A nanobody against a fluoroacetyl-CoA-specific thioesterase-like protein

The site on this fluoroacetyl-CoA-specific thioesterase-like domain-containing protein posed a mixed chemical problem. Greasy methionine, leucine and proline side chains lay among lysines, acidic residues and the exposed backbone of the N-terminus, so a binder had to cover hydrophobic surface without stranding polar groups. All structures and outcomes here were computed, and no affinity was measured.

Target sequence: MSLEIGTKATIDYKVLNKDLAANLQISKDDAFPEVFATARMVALMECSAAKMMLPLLKDGELSVGVEVNIKHLAPTLEGDTAISTATFVGMEGKLFKFEIEVVDSGGVIGNGTHTRAIVSNERLMNGAKKRVEK

Starting nanobody: QVQLQESGGGLVQPGGSLRLSCAASGSISSFDVVGWYRQAPGKQRELVAAINSSGLTFYADSVKGRFTISRDNAKNTVYLQMNSLKPEDTAVYYCTAFLRDAGLDYWGQGTQVTVSS

Backbone model:
Amino acid sequence: MSLEIGTKATIDYKVLNKDLAANLQISKDDAFPEVFATARMVALMECSAAKMMLPLLKDGELSVGVEVNIKHLAPTLEGDTAISTATFVGMEGKLFKFEIEVVDSGGVIGNGTHTRAIVSNERLMNGAKKRVEK
Amino acid sequence: QVQLQESGGGLVQPGGSLRLSCAASGSISSFDVVGWYRQAPGKQRELVAAINSSGLTFYADSVKGRFTISRDNAKNTVYLQMNSLKPEDTAVYYCTAFLRDAGLDYWGQGTQVTVSS
Repeated sequence: MSLEIGTKATIDYKVLNKDLAANLQISKDDAFPEVFATARMVALMECSAAKMMLPLLKDGELSVGVEVNIKHLAPTLEGDTAISTATFVGMEGKLFKFEIEVVDSGGVIGNGTHTRAIVSNERLMNGAKKRVEK
Repeated sequence: QVQLQESGGGLVQPGGSLRLSCAASGSISSFDVVGWYRQAPGKQRELVAAINSSGLTFYADSVKGRFTISRDNAKNTVYLQMNSLKPEDTAVYYCTAFLRDAGLDYWGQGTQVTVSS
């Protein structure tokens, strides 16, 4: 079975302390608020799309993100549930295209588009090594 | 060239269970994905469950926790165990198989499931 346009996958995710922007420091001077981090919302969005793709994977394959184009529209506090719904909207060549909406208890907190590819894990890892070889 | 034949449909009361089977005339281990779609009258066809050759599964939100897909490669058969059935599960259920790289979908004829008191 191929994916039909309009197929949906949903993940309900409780926002934990580790998911707060305040806890996503790269340098010691970074200071961010104690709300659901945009980077973590993006991770949740990717996972909802990837969930739909899981049965399409052959042995040794994974899906990977190619493009993320989203807006983060409202803040979510620790302990609330963020619900990400990905909708399959078609193919671009071999790339899978999704529209994704995230809501919390207060309504829509984010939306956007996301594109994913199927890759061989072995080829991906070998290619990464080759990229940096002399 | 591959034929899929569903069985196990029928009339069941709400809360009941059915087990659908899908027998393939060729080896199902050669397919990338096998699964089940359903279609109720006047509604868009819905992907219910799918399983790949590695055992990774997908379930529609409407059936999660109630339905279980499995495959038996030795018997060339895909199963859909449907528990805690509801009237909204009433539909024709189609077995499907997919060769991703060839873009080839195979469909069974469908089996009617009716959940009614």

Residues are numbered sequentially along each chain, not by an antibody convention. Each design was compared with the template, meaning the best design up to that point.

With V33→A/S54→I, the binder ended up with better predicted binding. In CDR1, V33 had rested against the target's M1, P55 and L56, whereas alanine only grazed M1 and P55. In CDR2, S54 gave up a hydrogen bond to target D59, and isoleucine packed against that residue instead. The added nonpolar surface may have helped, but neither substitution was tested alone. This design became the template.

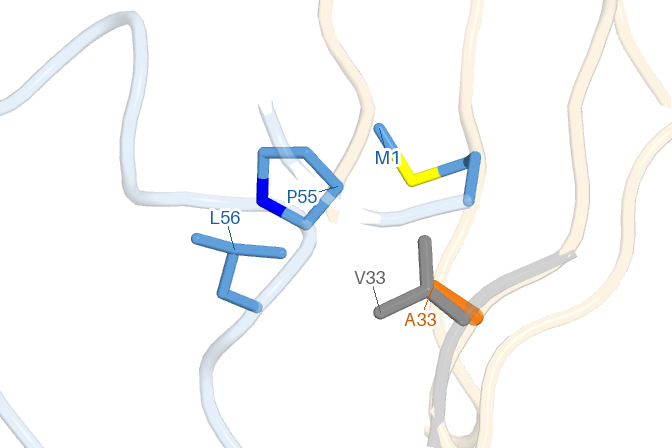
V33→A beside target M1, P55 and L56, with the old side chain in gray, the new one in orange and target residues in blue. In every panel, a dashed line is a polar contact in that particular model; the description keeps to bonds found in a majority of the models.

For A33→I/F98→L, the computed verdict was a severely impaired binder. No reliable pose emerged. In the template, A33 lay lightly against target M1 and P55, and F98 in CDR3 covered target M1, S2 and L56. Leucine lacks the broad face of a ring and isoleucine needs more room than alanine, so either could have spoiled the fit.

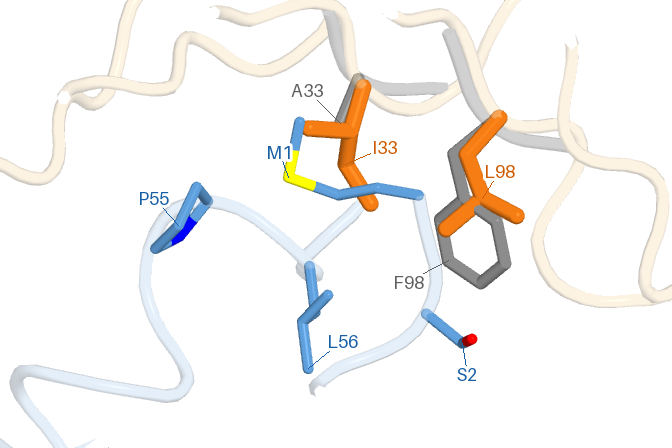
A33→I and F98→L with target M1, S2, P55 and L56.

D32→F/F58→R was expected to weaken binding greatly. The complex could not be modelled with confidence. D32 in CDR1 had formed a salt bridge with target K58, while the binder's F58 in CDR2 had nestled against target A9, K51, M52 and P55. The pair removed a complementary charge and put a positive one into a largely nonpolar patch beside a lysine. Either change could explain the loss.

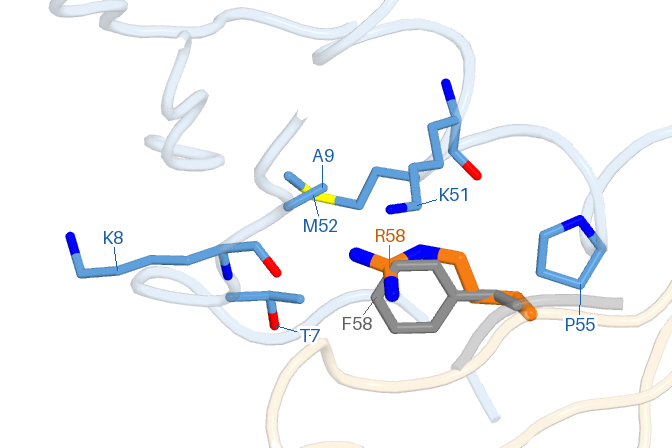
F58→R laid onto the template's pose, near target A9, K51, M52 and P55.

Against the template, L104→R was predicted to be weaker. Neither side chain at this CDR3 position touched the target consistently. Elsewhere, however, binder D32 lost its salt bridge to target K58, and binder D61 its hydrogen bond to target T10. The effect seemed indirect, perhaps a shift in how the loop sat.

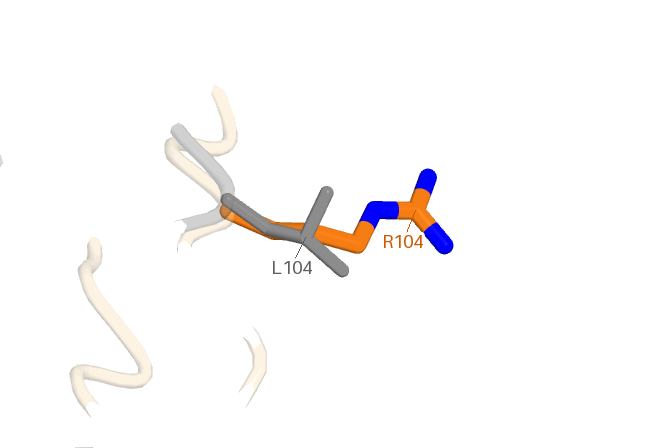
L104→R, with no target residue close enough to draw.

Modelled engagement of the target by the I51→T variant intensified. This CDR2 position only brushed target P55, before and after. The new contacts arose elsewhere: framework Q44 hydrogen-bonded to the backbone of target I5, and binder L56 packed against target L57. The smaller side chain may have let the nanobody settle differently. This design became the template.

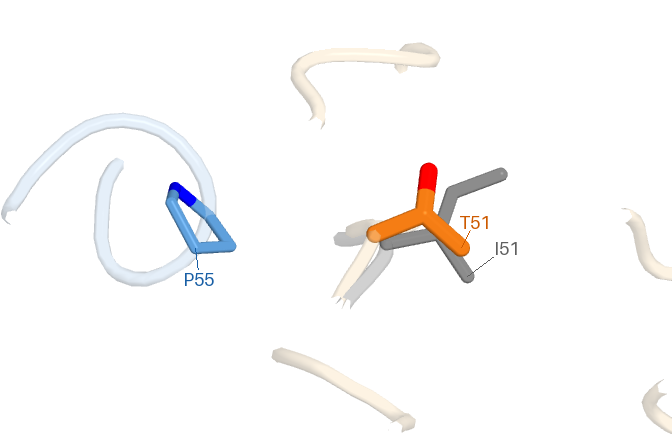
I51→T beside target P55.

Following L56→G/F98→K, the predicted complex was far less stable. It had no dependable pose. The binder's L56 had lain against target L54 and L57, and F98 against target M1, S2 and L56. Glycine removed one hydrophobic side chain and lysine replaced the other with a charge, so the damage could not be assigned to either.

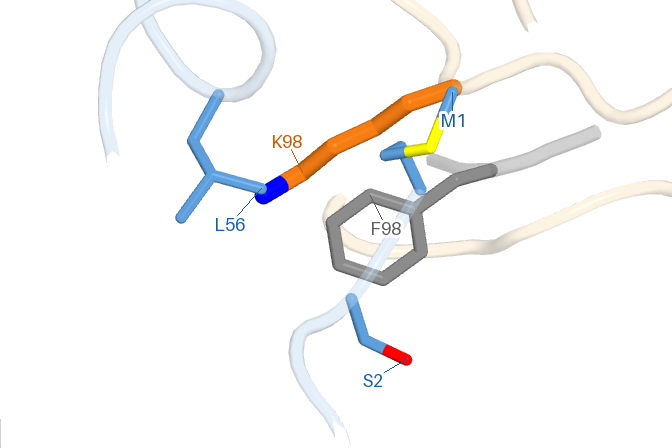
F98→K with target M1, S2 and L56.

With F98→K/L104→R, the binder ended up far worse in the prediction. Again it could not be placed confidently. CDR3 lost the ring that covered target M1, S2 and L56 and gained two positive charges. L104 had made no lasting contact, but arginine there had already been unfavorable alone, so both substitutions were suspect.

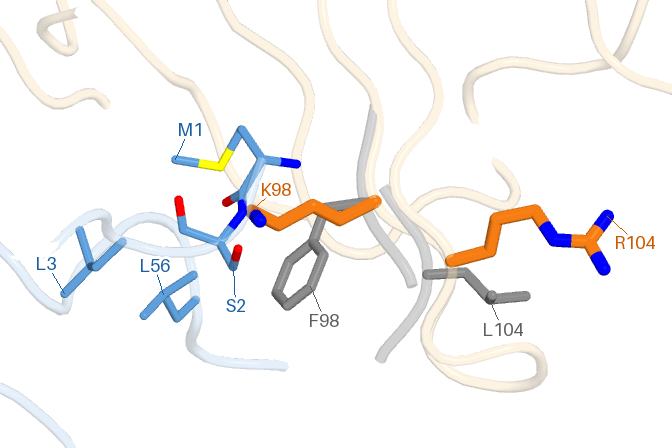
F98→K and L104→R laid onto the template's pose, near target M1, S2, L3 and L56.

The computed verdict on F98→K/L99→N was an impaired binder. Lysine kept contact with target M1 but not with S2 or L56, and binder position 99 stayed off the target as either residue. Binder D105 also lost its packing on target M1 and its hydrogen bonds to the backbone of M1 and S2, suggesting a looser hold on the N-terminus.

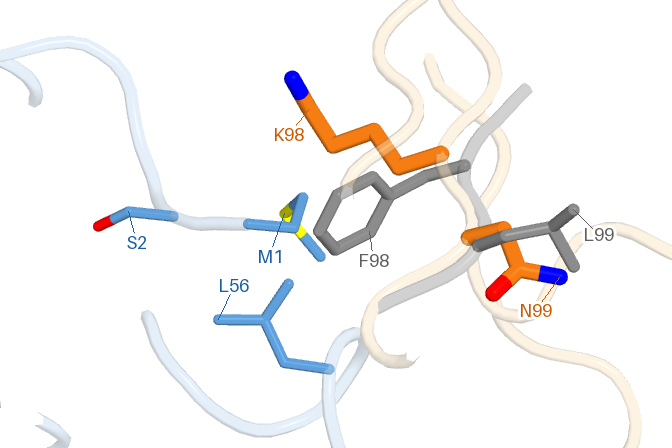
F98→K and L99→N with target M1, S2 and L56.

D105→F was expected to weaken binding sharply. No credible pose remained. The aspartate in CDR3 had packed against target M1 and hydrogen-bonded to S2 and the N-terminal backbone. A large, rigid ring may have been hard to fit there, although this design could not separate added bulk from lost bonds.

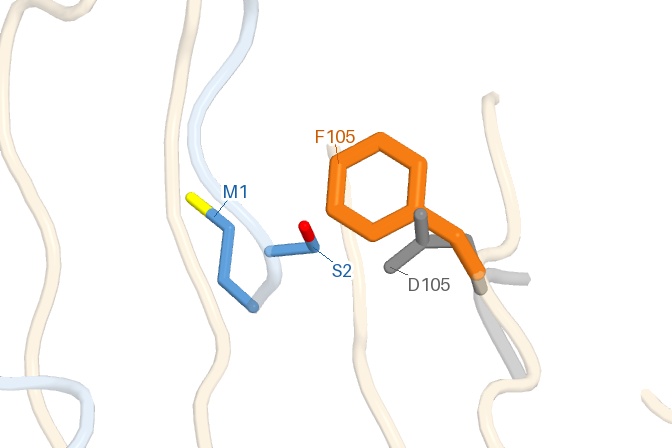
D105→F with target M1 and S2.

Against the template, F98→K alone was predicted to be much weaker. Lysine again reached only target M1, leaving S2 and L56. The binder's Y37 traded a hydrogen bond to the backbone of target S2 for one to T7, and its N52 gained one to the backbone of target P55, while its Q44 and D61 lost contacts. This isolated the substitution and suggested that a flexible, charged chain was a poor stand-in for the ring. The contacts did not explain why adding L99→N had softened the loss.

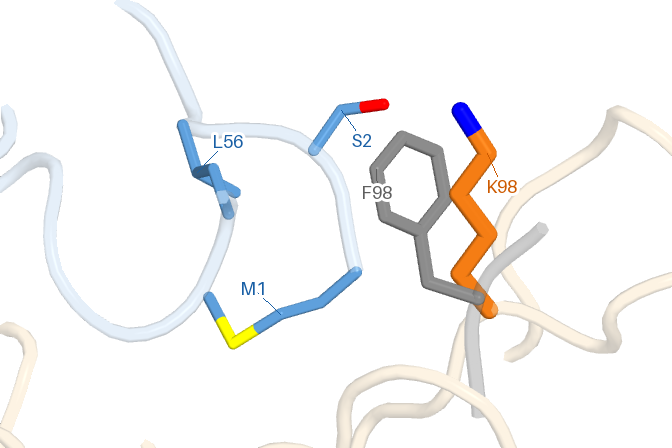
F98→K with target M1, S2 and L56.

Modelled engagement by the D101→Q variant waned dramatically. D101 in CDR3 had formed a salt bridge with target K58, whereas neutral glutamine found no steady partner. Binder D105 also lost its hydrogen bond to the backbone of target M1. In this template, the charge pair probably helped hold the loop in place.

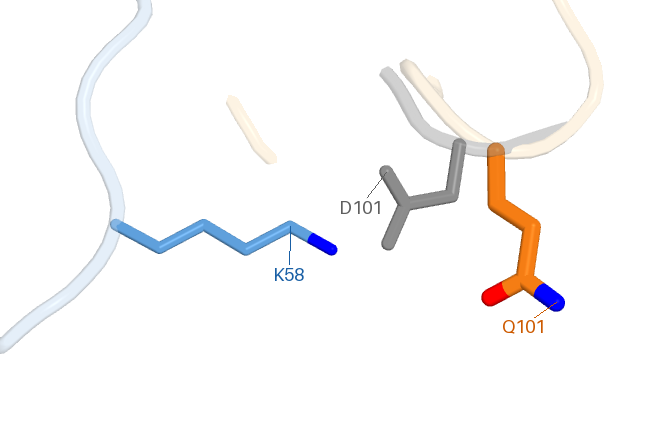
D101→Q beside target K58.

Following G35→L/D105→L, the predicted complex was more stable. Position 35 in CDR1 went from grazing target M1 to grazing L3, and L105 kept none of the aspartate's contacts with target M1 and S2. Instead, binder L104 formed a backbone-to-backbone hydrogen bond with target S2. Binder Y37 moved its hydrogen bond from target S2 to T7, binder N52 moved one from target L54 to P55, and binder L56 let go of target L57. The N-terminus appeared to be held in a new way, making the aspartate dispensable, though neither substitution could be credited alone. This design became the template.

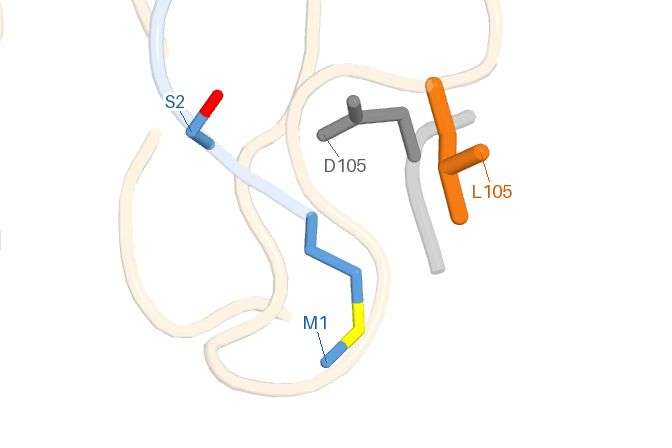
D105→L with target M1 and S2.

With R100→K, the binder ended up with much worse predicted binding. Lysine in CDR3 preserved the salt bridge to target E61 and the packing on I118, and still lay near the like charge of target K58. It lost arginine's hydrogen bond to the backbone of target L56 and its packing against K58. Charge alone seemed insufficient, probably because arginine's flat guanidinium group can bond in several directions at once.

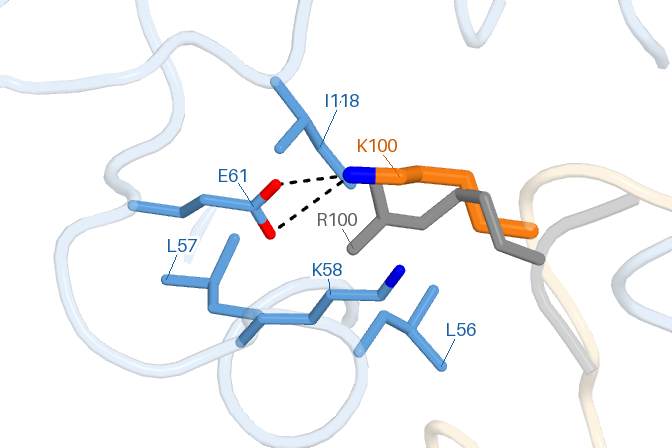
R100→K among target L56, L57, K58, E61 and I118.

For L56→M/Y59→D, the computed verdict was an impaired binder. Both positions lie in CDR2. Methionine packed against target L54 as leucine had, and aspartate, like tyrosine, made only glancing contact with target K51. These unchanged contacts did not explain the decline.

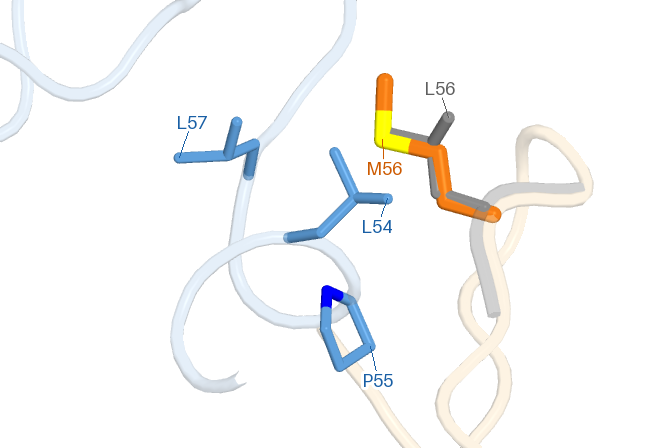
L56→M with target L54, P55 and L57.

T51→Y was expected to weaken binding. Threonine's faint contact with target P55 disappeared, and tyrosine made no steady one of its own. Since threonine had also outperformed isoleucine, this position seemed to prefer a small side chain, perhaps for the sake of CDR2's shape.

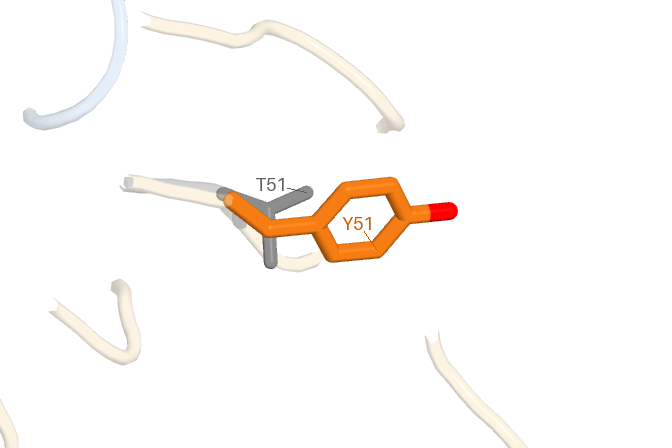
T51→Y, with no target residue close enough to draw.

Against the template, D101→S/A102→R was predicted to be about equivalent. By then binder D101 no longer bridged to target K58 and merely brushed M1, so serine had little to lose by making no contact. Its CDR3 neighbor stayed peripheral, with alanine skimming target M1 and S2, and arginine only M1. The importance of D101 apparently depended on the pose. The template was kept.

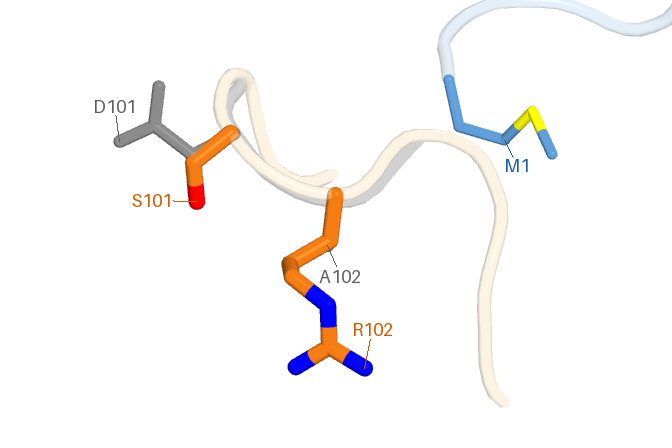
D101→S and A102→R near target M1.

The best design overall carried V33→A/G35→L/I51→T/S54→I/D105→L. It was predicted to bind far better than the starting nanobody, with a confidently modelled interface.

Final nanobody: QVQLQESGGGLVQPGGSLRLSCAASGSISSFDAVLWYRQAPGKQRELVAATNSIGLTFYADSVKGRFTISRDNAKNTVYLQMNSLKPEDTAVYYCTAFLRDAGLLYWGQGTQVTVSS

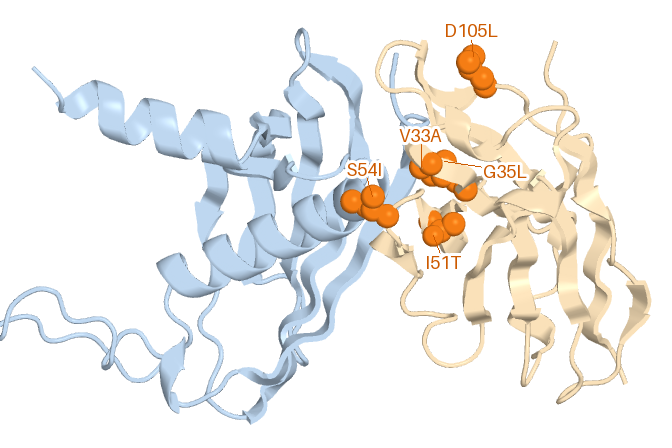
The final complex, with the target in pale blue, the binder in pale orange and side chains that differ from the start as orange spheres.

The predictions favored a binder with an aromatic F98 over target S2 and L56, and an arginine at 100 that reached both target E61 and the backbone of L56. These positions had the clearest support from single substitutions. The best model also placed binder F58 on the target patch around M52 and P55, binder L56 against target L54, and acidic D32 beside target K58, though these were changed only in pairs. Binder L104 held the target's N-terminal backbone, while framework Y37 and R45 met target T7 and E4. A small residue suited binder position 51. The predictions argued against lysine at 98 or 100, arginine at 104, a bulky ring at 51 or 105, and removing the charge at 101 while it was paired with target K58.